User: The target is ribosome hibernation promoting factor from Planctomycetota: MQVIVSARHGQLSAATQERVTEKVEKLRRFFDRITRIEVTVNLENREAPNVEVCVSAEHTSDFVASDTGELSAALDSVIHKLEQQLRKHKEKIQDGHRKPGRKQLEPPSVGDTGDDGEAEQ

The starting antibody Fv, with each chain numbered sequentially: VH: QVQLVQSGAEVKKPGASVKVSCKASGYTFTSYYMNWMRQAPGQGLEWMGWIHAKNGDTTYADKFQGRVTFTLDTSISTAYMELSRLRSDDTAVYYCARSPPVSVTNVIDYWGQGTLVTVSS VL: DVVMTQSPLSLPVTLGQPASISCRSSQSLSTRFGKRLLHWYLQKPGQSPQLLIYLASNRFSGVPDRFSGSGSGTDFTLKISRVEAEDVGVYYCMQNLHIPFTFGQGTKLEIK

In silico complex, binder last:
């Protein structure tokens, strides 16, 4: 699993990048098939930065969330939003497609799975 | 200074196994991934996979899945690559190379000197 | 697997002249937030590969400023503004966005 941490309109210290990485790596508990987590921090307002996180996994669309505020709190909020999206995605896989009559196209197969939305490898 | 020192050249018969060692120094071994690549004579580079030195998390390129095993001995800062059921087209120089888990997106930065493995009848 | 295609495969150059190497990928190498996971390596004769350029355009520590990288999406270029004798070897592009990580075929740079 890759983790990418970057900033816009400023820089994050190495210690901060490491702490951010440790926090987002915990999302792996929901997906053992996550391939990448990308974090960007916009420091244009340094007292209330914007944090955006993208989670990529095999055989599914990316999951994205953002929040603004003190960095640690904003990051915790974003992680919580991503956890909720992941749970909702699992429900969709278990229930099939939301609109009956246009289904079933998920491969099916395998499409979405109980394993954090990854396909098998 | 970062150094990766690999075991010496080996000559093997088809069907045998080979185990190449890679001893790291000059950095915190458990903070990095160890990558394995190979280069057949006169050919380009091929990524075989990687292992995270902290937790043993391993990814193999599909081409090598089922034939290659990465292991670690963290007490001596050493990584190992074992390739089984050798064929003549496994003749190559095998490289270990490290990458950080974060900050520069897992870029492979320092390489071992290479280990020539020759597979011939 | 992402295919990385380099051009040219053989590059004879006169000392002091510029050189340019192209790398194309079969898939975009840009992340959602715009990082370009394309890197350049030089393998000098008889040596292991060494990192030159990472994230498309950043020079690694100790790499001379005559080396530069550019590009986005699927098209990337390595340039050497003035080729020196020590630049001889095989240049590889490499992507680490998509598993498995893949290299281009290599471009052999020789002094003419």
């Amino acid at each position: 699993m890759q983790v990418i941490v970057s900033a816009r309109h400023g820089q994050l210290s190495a210690a901060t990048q490491e702490r951010v990485t440790e926090k987002v790596e915990k999302l792996r508990r929901f997906f053992d098939r996550i391939t990448r987590i990308e974090v960007t921090v916009n420091l244009e307002n340094r007292e209330a930065p914007n944090v955006e996180v993208c989670v990529s996994a095999e055989h599914t669309s990316d999951f994205v969330a953002s929040d603004t505020g003190e960095l640690s709190a904003a990051l915790d909020s974003v992680i919580h939003k991503l956890e909720q999206q992941l749970r909702k995605h699992k429900e969709k896989i278990q229930d099939g497609h939301r609109k009956p009559g246009r289904k079933q196209l998920e491969p099916p197969s395998v499409g979405d799975t109980g394993d954090d939305g990854e396909a098998e490898q | 200074q970062v150094q990766l020192v690999q075991s010496g050249a080996e000559v093997k018969k088809p069907g045998a196994s080979v185990k190449v060692s890679c001893k790291a120094s000059g950095y915190t071994f458990t903070s990095y991934y160890m990558n394995w690549m190979r280069q057949a004579p006169g050919q380009g580079l091929e990524w075989m996979g990687w292992i995270h030195a902290k937790n043993g998390d391993t990814t193999y390129a599909d081409k090598f899945q089922g034939r290659v095993t990465f292991t670690l001995d963290t007490s001596i800062s050493t990584a190992y690559m074992e390739l089984s059921r050798l064929r003549s087209d496994d003749t190559a120089v095998y490289y270990c190379a490290r990458s950080p888990p974060v900050s520069v997106t897992n870029v492979i930065d320092y390489w071992g000197q290479g280990t020539l493995v020759t597979v011939s009848s | 697997d992402v295919v990385m295609t380099q051009s040219p495969l053989s590059l004879p150059v006169t000392l002091g002249q510029p050189a340019s190497i192209s790398c194309r990928s079969s898939q975009s190498l840009s992340t959602r937030f715009g990082k370009r996971l394309l890197h350049w390596y030089l393998q000098k004769p008889g040596q292991s590969p060494q990192l030159l350029i990472y994230l498309a355009s950043n020079r690694f520590s100790g790499v001379p400023d005559r080396f530069s990288g550019s590009g986005s999406g699927t098209d990337f270029t390595l340039k050497i503004s003035r080729v020196e004798a020590e630049d001889v070897g095989v240049y590889y592009c490499m992507q680490n966005l998509h598993i498995p990580f893949t290299f281009g075929q290599g471009t052999k740079l020789e002094i003419k």

Expert: None of these antibodies has been made or assayed, so all structures and binding effects are predictions.

User: What happens with heavy-chain Val104Gly and light-chain Ile99Phe?

Expert: Neither original residue steadily touches the target. The pair is predicted to boost binding and is carried forward. In CDR-H3, the Gly104 backbone hydrogen-bonds to target Gln17 and the backbone of target Val5, while Phe99 in CDR-L3 rests against target Gln2. Heavy-chain Lys54 also gains a salt bridge to target Glu22. Having no side chain may let glycine approach the target strand, though either substitution could supply the gain.

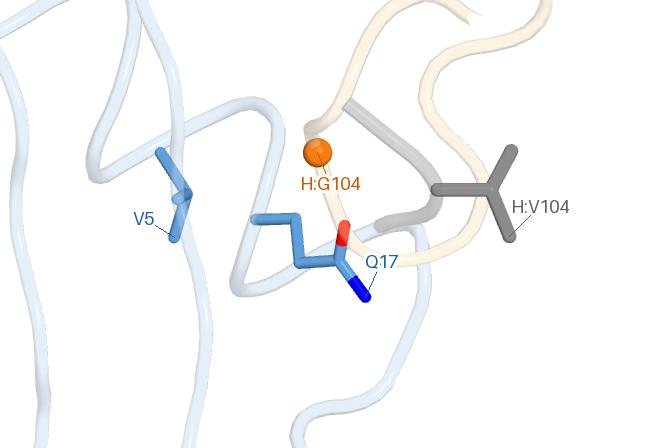
Heavy-chain Val104Gly near target Val5 and Gln17, with the old binder overlaid on the new pose, the old side chain gray, the new residue orange and the target blue. In every panel, a dashed line is a polar contact in that particular model; the text counts only contacts that most of the models share.

User: What about heavy-chain Gly104Ile with light-chain Lys35Phe?

Expert: Gly104 bonds to target Val5 and Gln17, and Lys35 in CDR-L1 lies against target Ser6. Computed binding goes down sharply from the best design so far. Phe35 still meets Ser6, but Ile104 loses the hydrogen bonds and only grazes target Ile4 and Val5. Its branched side chain may hold the backbones apart.

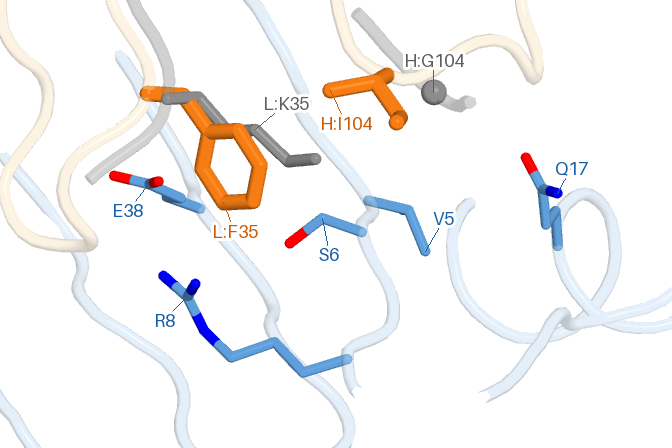
Heavy-chain Gly104Ile and light-chain Lys35Phe with target Val5, Ser6, Arg8, Gln17 and Glu38.

User: And heavy-chain Gly104His with light-chain Arg32Tyr?

Expert: Gly104 pairs with target Val5, while Arg32 in CDR-L1 touches target Cys54 and bonds through its backbone to target Glu38. The modelled interaction is about as strong as before, so neither is kept. His104 trades its hydrogen bonds for contact with target Ser6. Tyr32 retains arginine's contacts and adds target Val64, which might offset that loss.

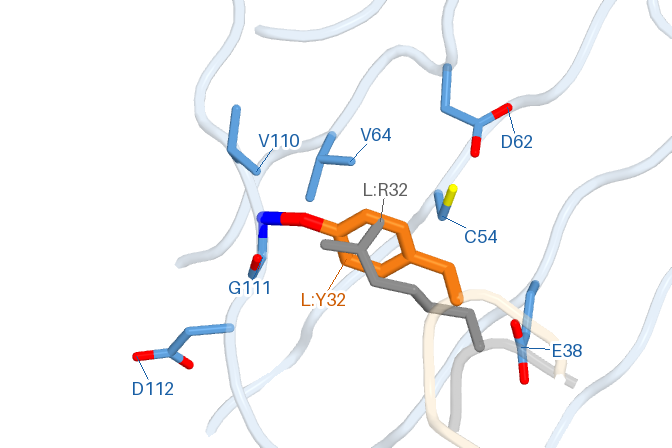
Light-chain Arg32Tyr near target Glu38, Cys54, Asp62 and Val64.

User: How do heavy-chain Trp50Leu and Gly104Met fare?

Expert: Trp50 in CDR-H2 leans on target Gln2, and Gly104 bonds to target Val5 and Gln17. The modelled interface deteriorates. Neither replacement holds a steady contact. Leucine probably lacks the reach of the indole ring, and methionine may obstruct backbone pairing.

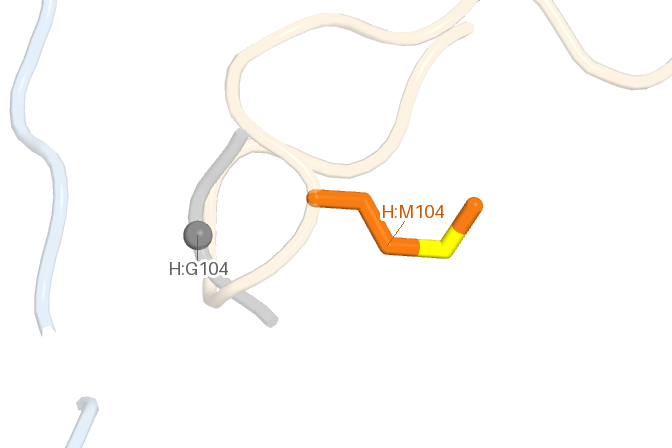
Heavy-chain Gly104Met, with the old binder overlaid on the new pose and no target residue close enough to draw.

User: What does light-chain Phe33Ile do alone?

Expert: Phe33 in CDR-L1 covers target strand residues Glu38 to Thr40 and Glu52 to Cys54, and its backbone bonds to target Arg8 and Glu38. The substitution is predicted to diminish binding. Ile33 touches only target Ser6, Arg8 and Thr40, and a new salt bridge from light-chain Arg32 to target Glu52 does not compensate. A flat ring seems to cover these strands better than a branched side chain.

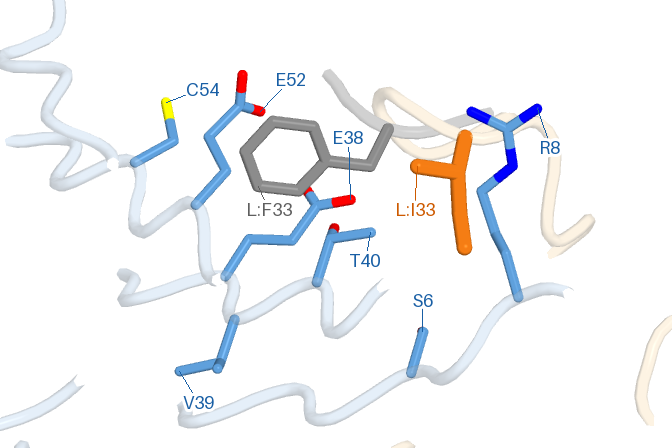
Light-chain Phe33Ile among target Ser6, Arg8, Glu38, Thr40, Glu52 and Cys54.

User: What about heavy-chain Tyr32Ser with light-chain Leu97Met?

Expert: Tyr32 in CDR-H1 has no stable target contact, while Leu97 in CDR-L3 lies against target Arg36 and bonds to it through the backbone. Computed binding goes up, making this the best design so far. Ser32 remains out of contact and Met97 repeats leucine's interactions, so the contacts do not explain the gain.

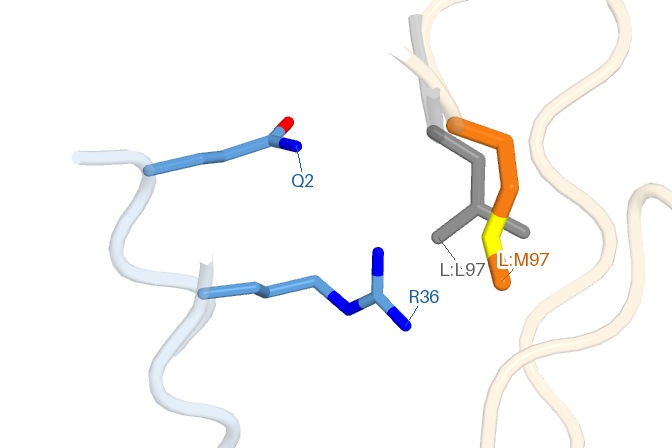
Light-chain Leu97Met beside target Gln2 and Arg36.

User: What comes of heavy-chain Asp57Asn?

Expert: Asp57 in CDR-H2 forms a salt bridge with Arg28 on a target helix. Predicted binding hardly moves, and aspartate stays. The neutral asparagine only brushes Arg28, suggesting that this charge pair adds little, perhaps because water competes for both partners.

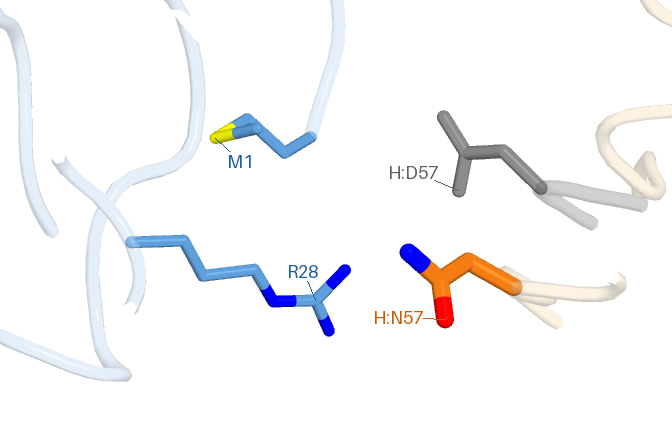
Heavy-chain Asp57Asn near target Met1 and Arg28.

User: And heavy-chain Thr59Val?

Expert: Thr59 in CDR-H2 just reaches target Met1. Computed binding is essentially unchanged, so threonine stays. Valine makes the same faint contact, and heavy-chain Asn106 gains a hydrogen bond to target Gln2. The threonine hydroxyl appears dispensable.

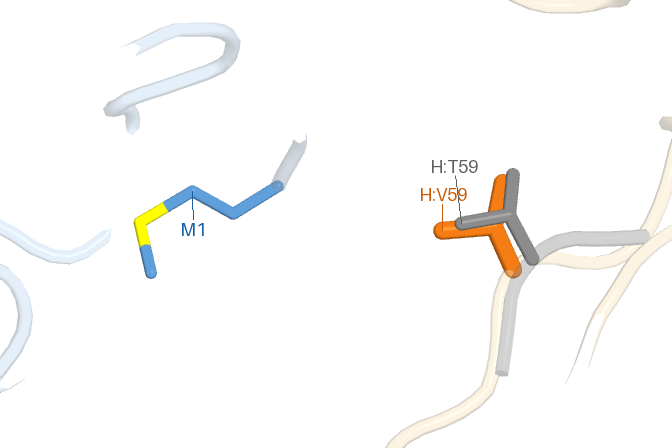
Heavy-chain Thr59Val beside target Met1.

User: How about heavy-chain Thr105Val?

Expert: Thr105 in CDR-H3 lightly touches target Ile4. The modelled interface improves, and this variant becomes the best design so far. Val105 now packs against Ile4. Exchanging a hydroxyl for a methyl preserves the shape while likely giving that hydrophobic strand residue a better partner.

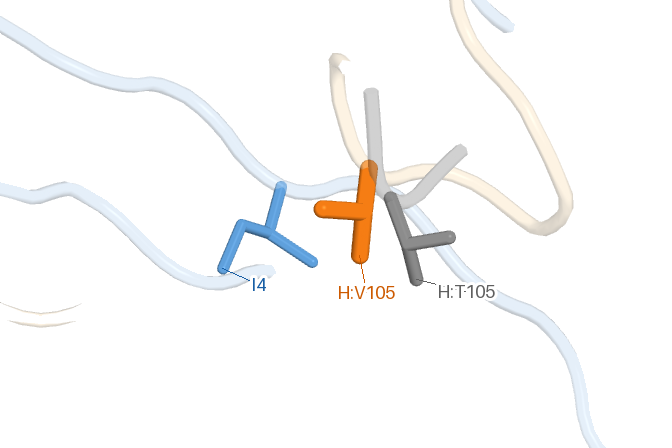
Heavy-chain Thr105Val beside target Ile4.

User: What follows from heavy-chain Gly104Tyr with light-chain Met97Val?

Expert: Gly104 pairs with target Val5, and Met97 lies along target Arg36. The modelled interaction gets weaker. Tyr104 finds no steady partner, and Val97 keeps its backbone bond to Arg36 but loses the packing. Tyrosine may be too bulky and valine too short, though their effects cannot be separated.

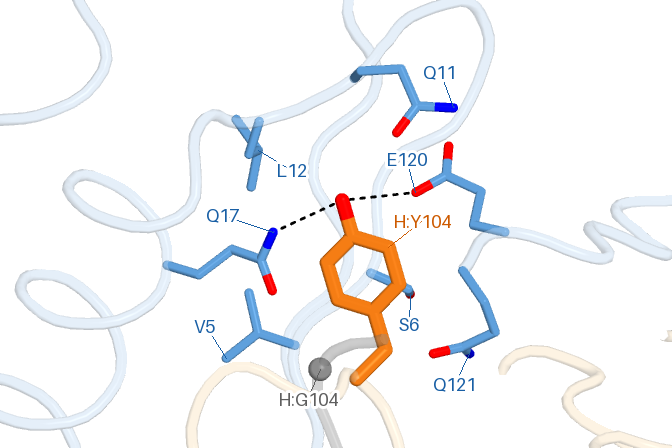
Heavy-chain Gly104Tyr near target Val5, Ser6, Gln11, Leu12 and Gln17.

User: What about light-chain Phe33His and Lys35His?

Expert: Phe33 spans the target patch around Val39 and Val53, while Lys35 skims target Ile4, Ser6 and Glu38. This pair is predicted to diminish binding greatly. His33 hydrogen-bonds to target Thr40 and Glu52, and His35 to target Ser6, but most of the ring's packing disappears, and light-chain Leu37 leaves target Ile4. New polar bonds apparently cannot replace broad nonpolar coverage.

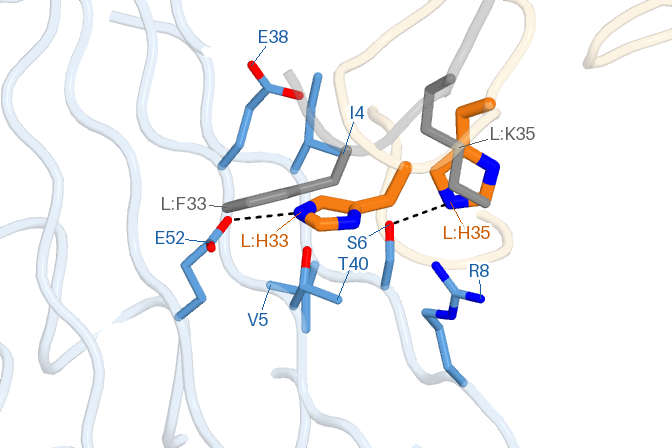
Light-chain Phe33His and Lys35His with target Ile4, Ser6, Glu38, Thr40 and Glu52.

User: And heavy-chain Ser32Tyr with heavy-chain Gly104Ile?

Expert: Ser32 has no lasting target contact, and Gly104 bonds to target Val5. Computed binding goes down. Neither new residue engages the target steadily, and heavy-chain Lys54 loses its salt bridges to target Glu18 and Glu22. Lost backbone pairing is a plausible cause, though restoring Tyr32 may contribute.

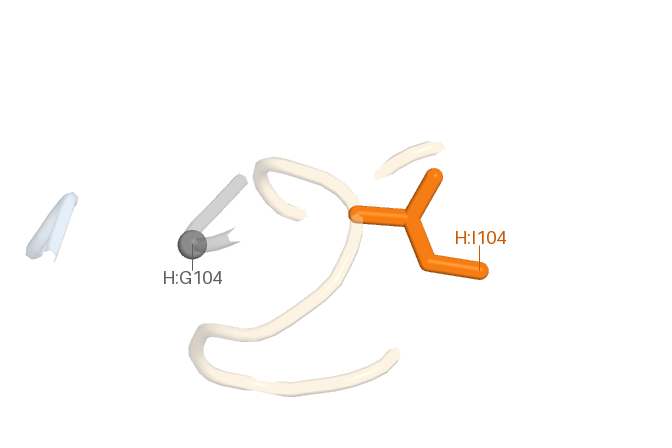
Heavy-chain Gly104Ile, with the old binder overlaid on the new pose and no target residue within drawing range.

User: How does heavy-chain Lys54Arg with light-chain Arg32Trp do?

Expert: Lys54 in CDR-H2 pairs with target helix residues Glu18 and Glu22, and Arg32 contacts target Glu38 and Cys54. The modelled interface deteriorates. Yet Arg54 adds a salt bridge to target Glu25, and Trp32 adds target Asp62 and Val64. Light-chain Phe33 does lose target Val39, so tryptophan may disturb its neighbour, but the contacts give no firm explanation.

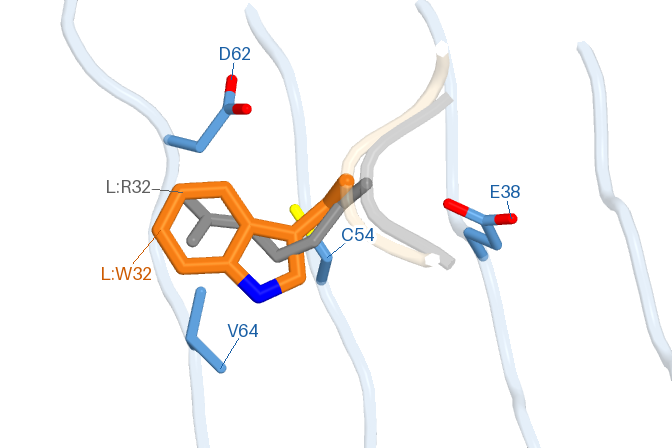
Light-chain Arg32Trp near target Glu38, Cys54, Asp62 and Val64.

User: What about heavy-chain Asn106Gln with light-chain Thr31Asn?

Expert: Asn106 in CDR-H3 grazes target Val3, while Thr31 in CDR-L1 both touches and hydrogen-bonds to target Glu38. The modelled interaction gets much weaker. The pose is too uncertain for new contacts to be read. Both substitutions enlarge a side chain, which might upset a close fit at either site.

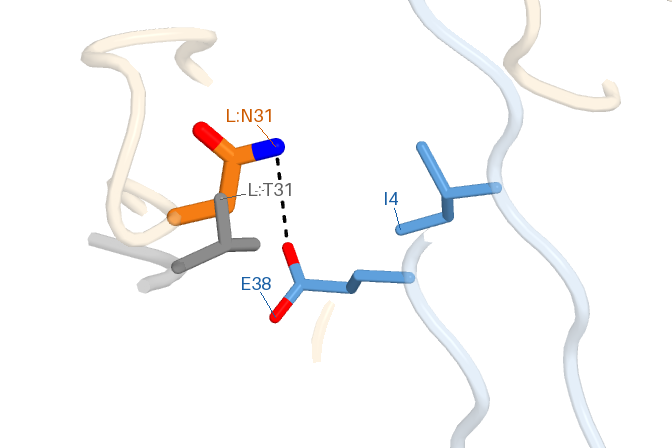
Light-chain Thr31Asn near target Ile4 and Glu38.

User: And heavy-chain Gly104Ile with light-chain Phe101Tyr?

Expert: Gly104 pairs with target Val5, and Phe101 in CDR-L3 brushes target Gln2. Computed binding goes down steeply. Tyr101 gains a hydrogen bond to Gln2, but Ile104 has no stable contact, heavy-chain Lys54 loses target Glu18, and light-chain Phe99 loses target Met1. Isoleucine may again block strand pairing, with tyrosine's share unknown.

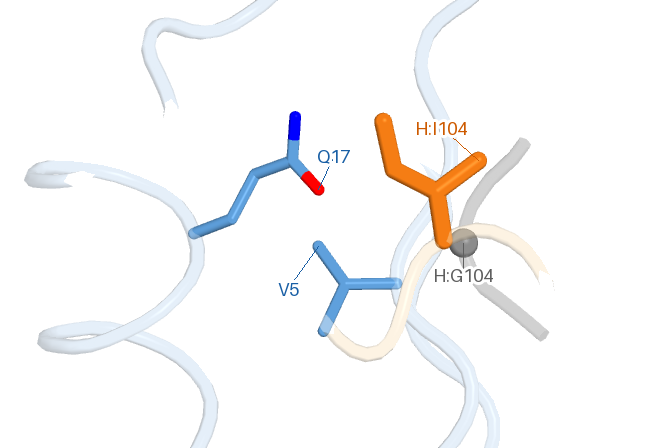
Heavy-chain Gly104Ile near target Val5 and Gln17.

User: What does light-chain Met97Lys do?

Expert: Met97 rests on target Arg36 and bonds to it through the backbone. Predicted binding holds about level, so methionine stays. Lys97 keeps both interactions and adds a backbone bond to target Gln2, but puts a positive charge near Arg36. Its long carbon chain probably stands in for methionine, and the added bond may balance the repulsion.

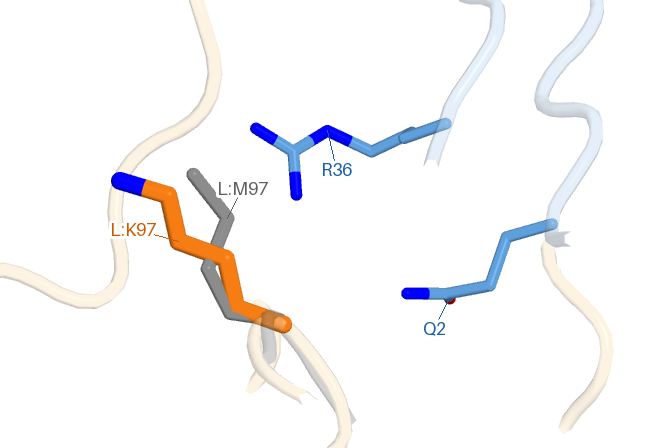
Light-chain Met97Lys beside target Gln2 and Arg36.

User: How about heavy-chain Tyr33Asn and Gly104Met?

Expert: Tyr33 in CDR-H1 hydrogen-bonds to the backbone of target Met1, and Gly104 to that of target Val5. Together the substitutions are predicted to diminish binding. Both bonds vanish with no steady replacement, likely because asparagine is too short and methionine hinders close approach.

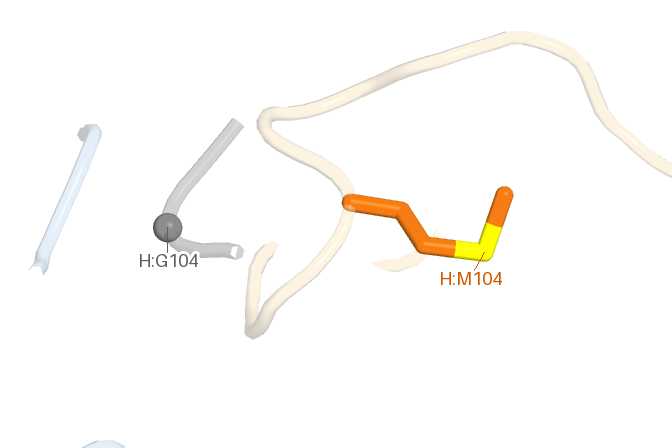
Heavy-chain Gly104Met, with the old binder overlaid on the new pose and no target residue near enough to show.

User: Which design is best overall?

Expert: It is the variant combining heavy-chain Tyr32Ser, Val104Gly and Thr105Val with light-chain Leu97Met and Ile99Phe. Its computed binding is far better than the starting design's, and its interface is confidently predicted.

Its sequence is: VH: QVQLVQSGAEVKKPGASVKVSCKASGYTFTSSYMNWMRQAPGQGLEWMGWIHAKNGDTTYADKFQGRVTFTLDTSISTAYMELSRLRSDDTAVYYCARSPPVSGVNVIDYWGQGTLVTVSS VL: DVVMTQSPLSLPVTLGQPASISCRSSQSLSTRFGKRLLHWYLQKPGQSPQLLIYLASNRFSGVPDRFSGSGSGTDFTLKISRVEAEDVGVYYCMQNMHFPFTFGQGTKLEIK

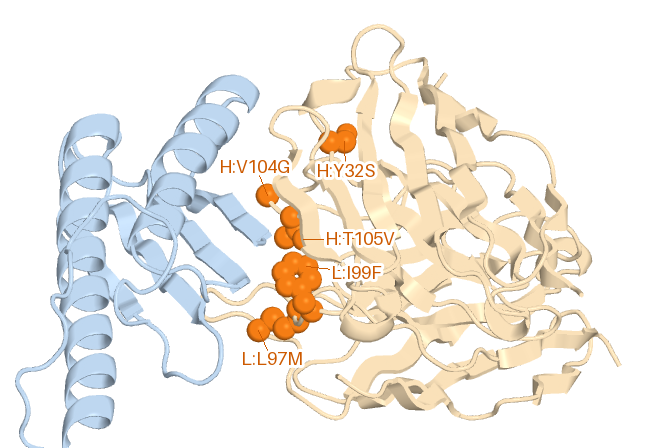
The whole final complex, with the target pale blue, the binder pale orange and side chains that differ from the start as orange spheres.

User: What does this target want from a binder?

Expert: The predictions favor close contact with the target's N-terminal strand: glycine at heavy-chain 104 for backbone pairing with target Val5, and hydrophobic valine at heavy-chain 105 against target Ile4. Aromatic heavy-chain Tyr33 and Trp50 and light-chain Phe99 gather around target Met1 and Gln2, though no variant isolates their contributions.

Across the other strands, they favor phenylalanine at light-chain 33, with light-chain Thr31 bonding to target Glu38 and a long side chain at light-chain 97 along target Arg36. Heavy-chain Lys54 complements target Glu18 and Glu22, while heavy-chain 57 and 59 tolerate similarly shaped replacements.

The predictions argue against isoleucine or histidine at light-chain 33, and against enlarging light-chain Thr31 and heavy-chain Asn106 together. Bulk at heavy-chain 104 is also best avoided, since every variant replacing that glycine has weaker computed binding except histidine paired with light-chain Arg32Tyr. Extra hydrogen bonds or salt bridges generally fail to make up for lost packing or backbone pairing in these models.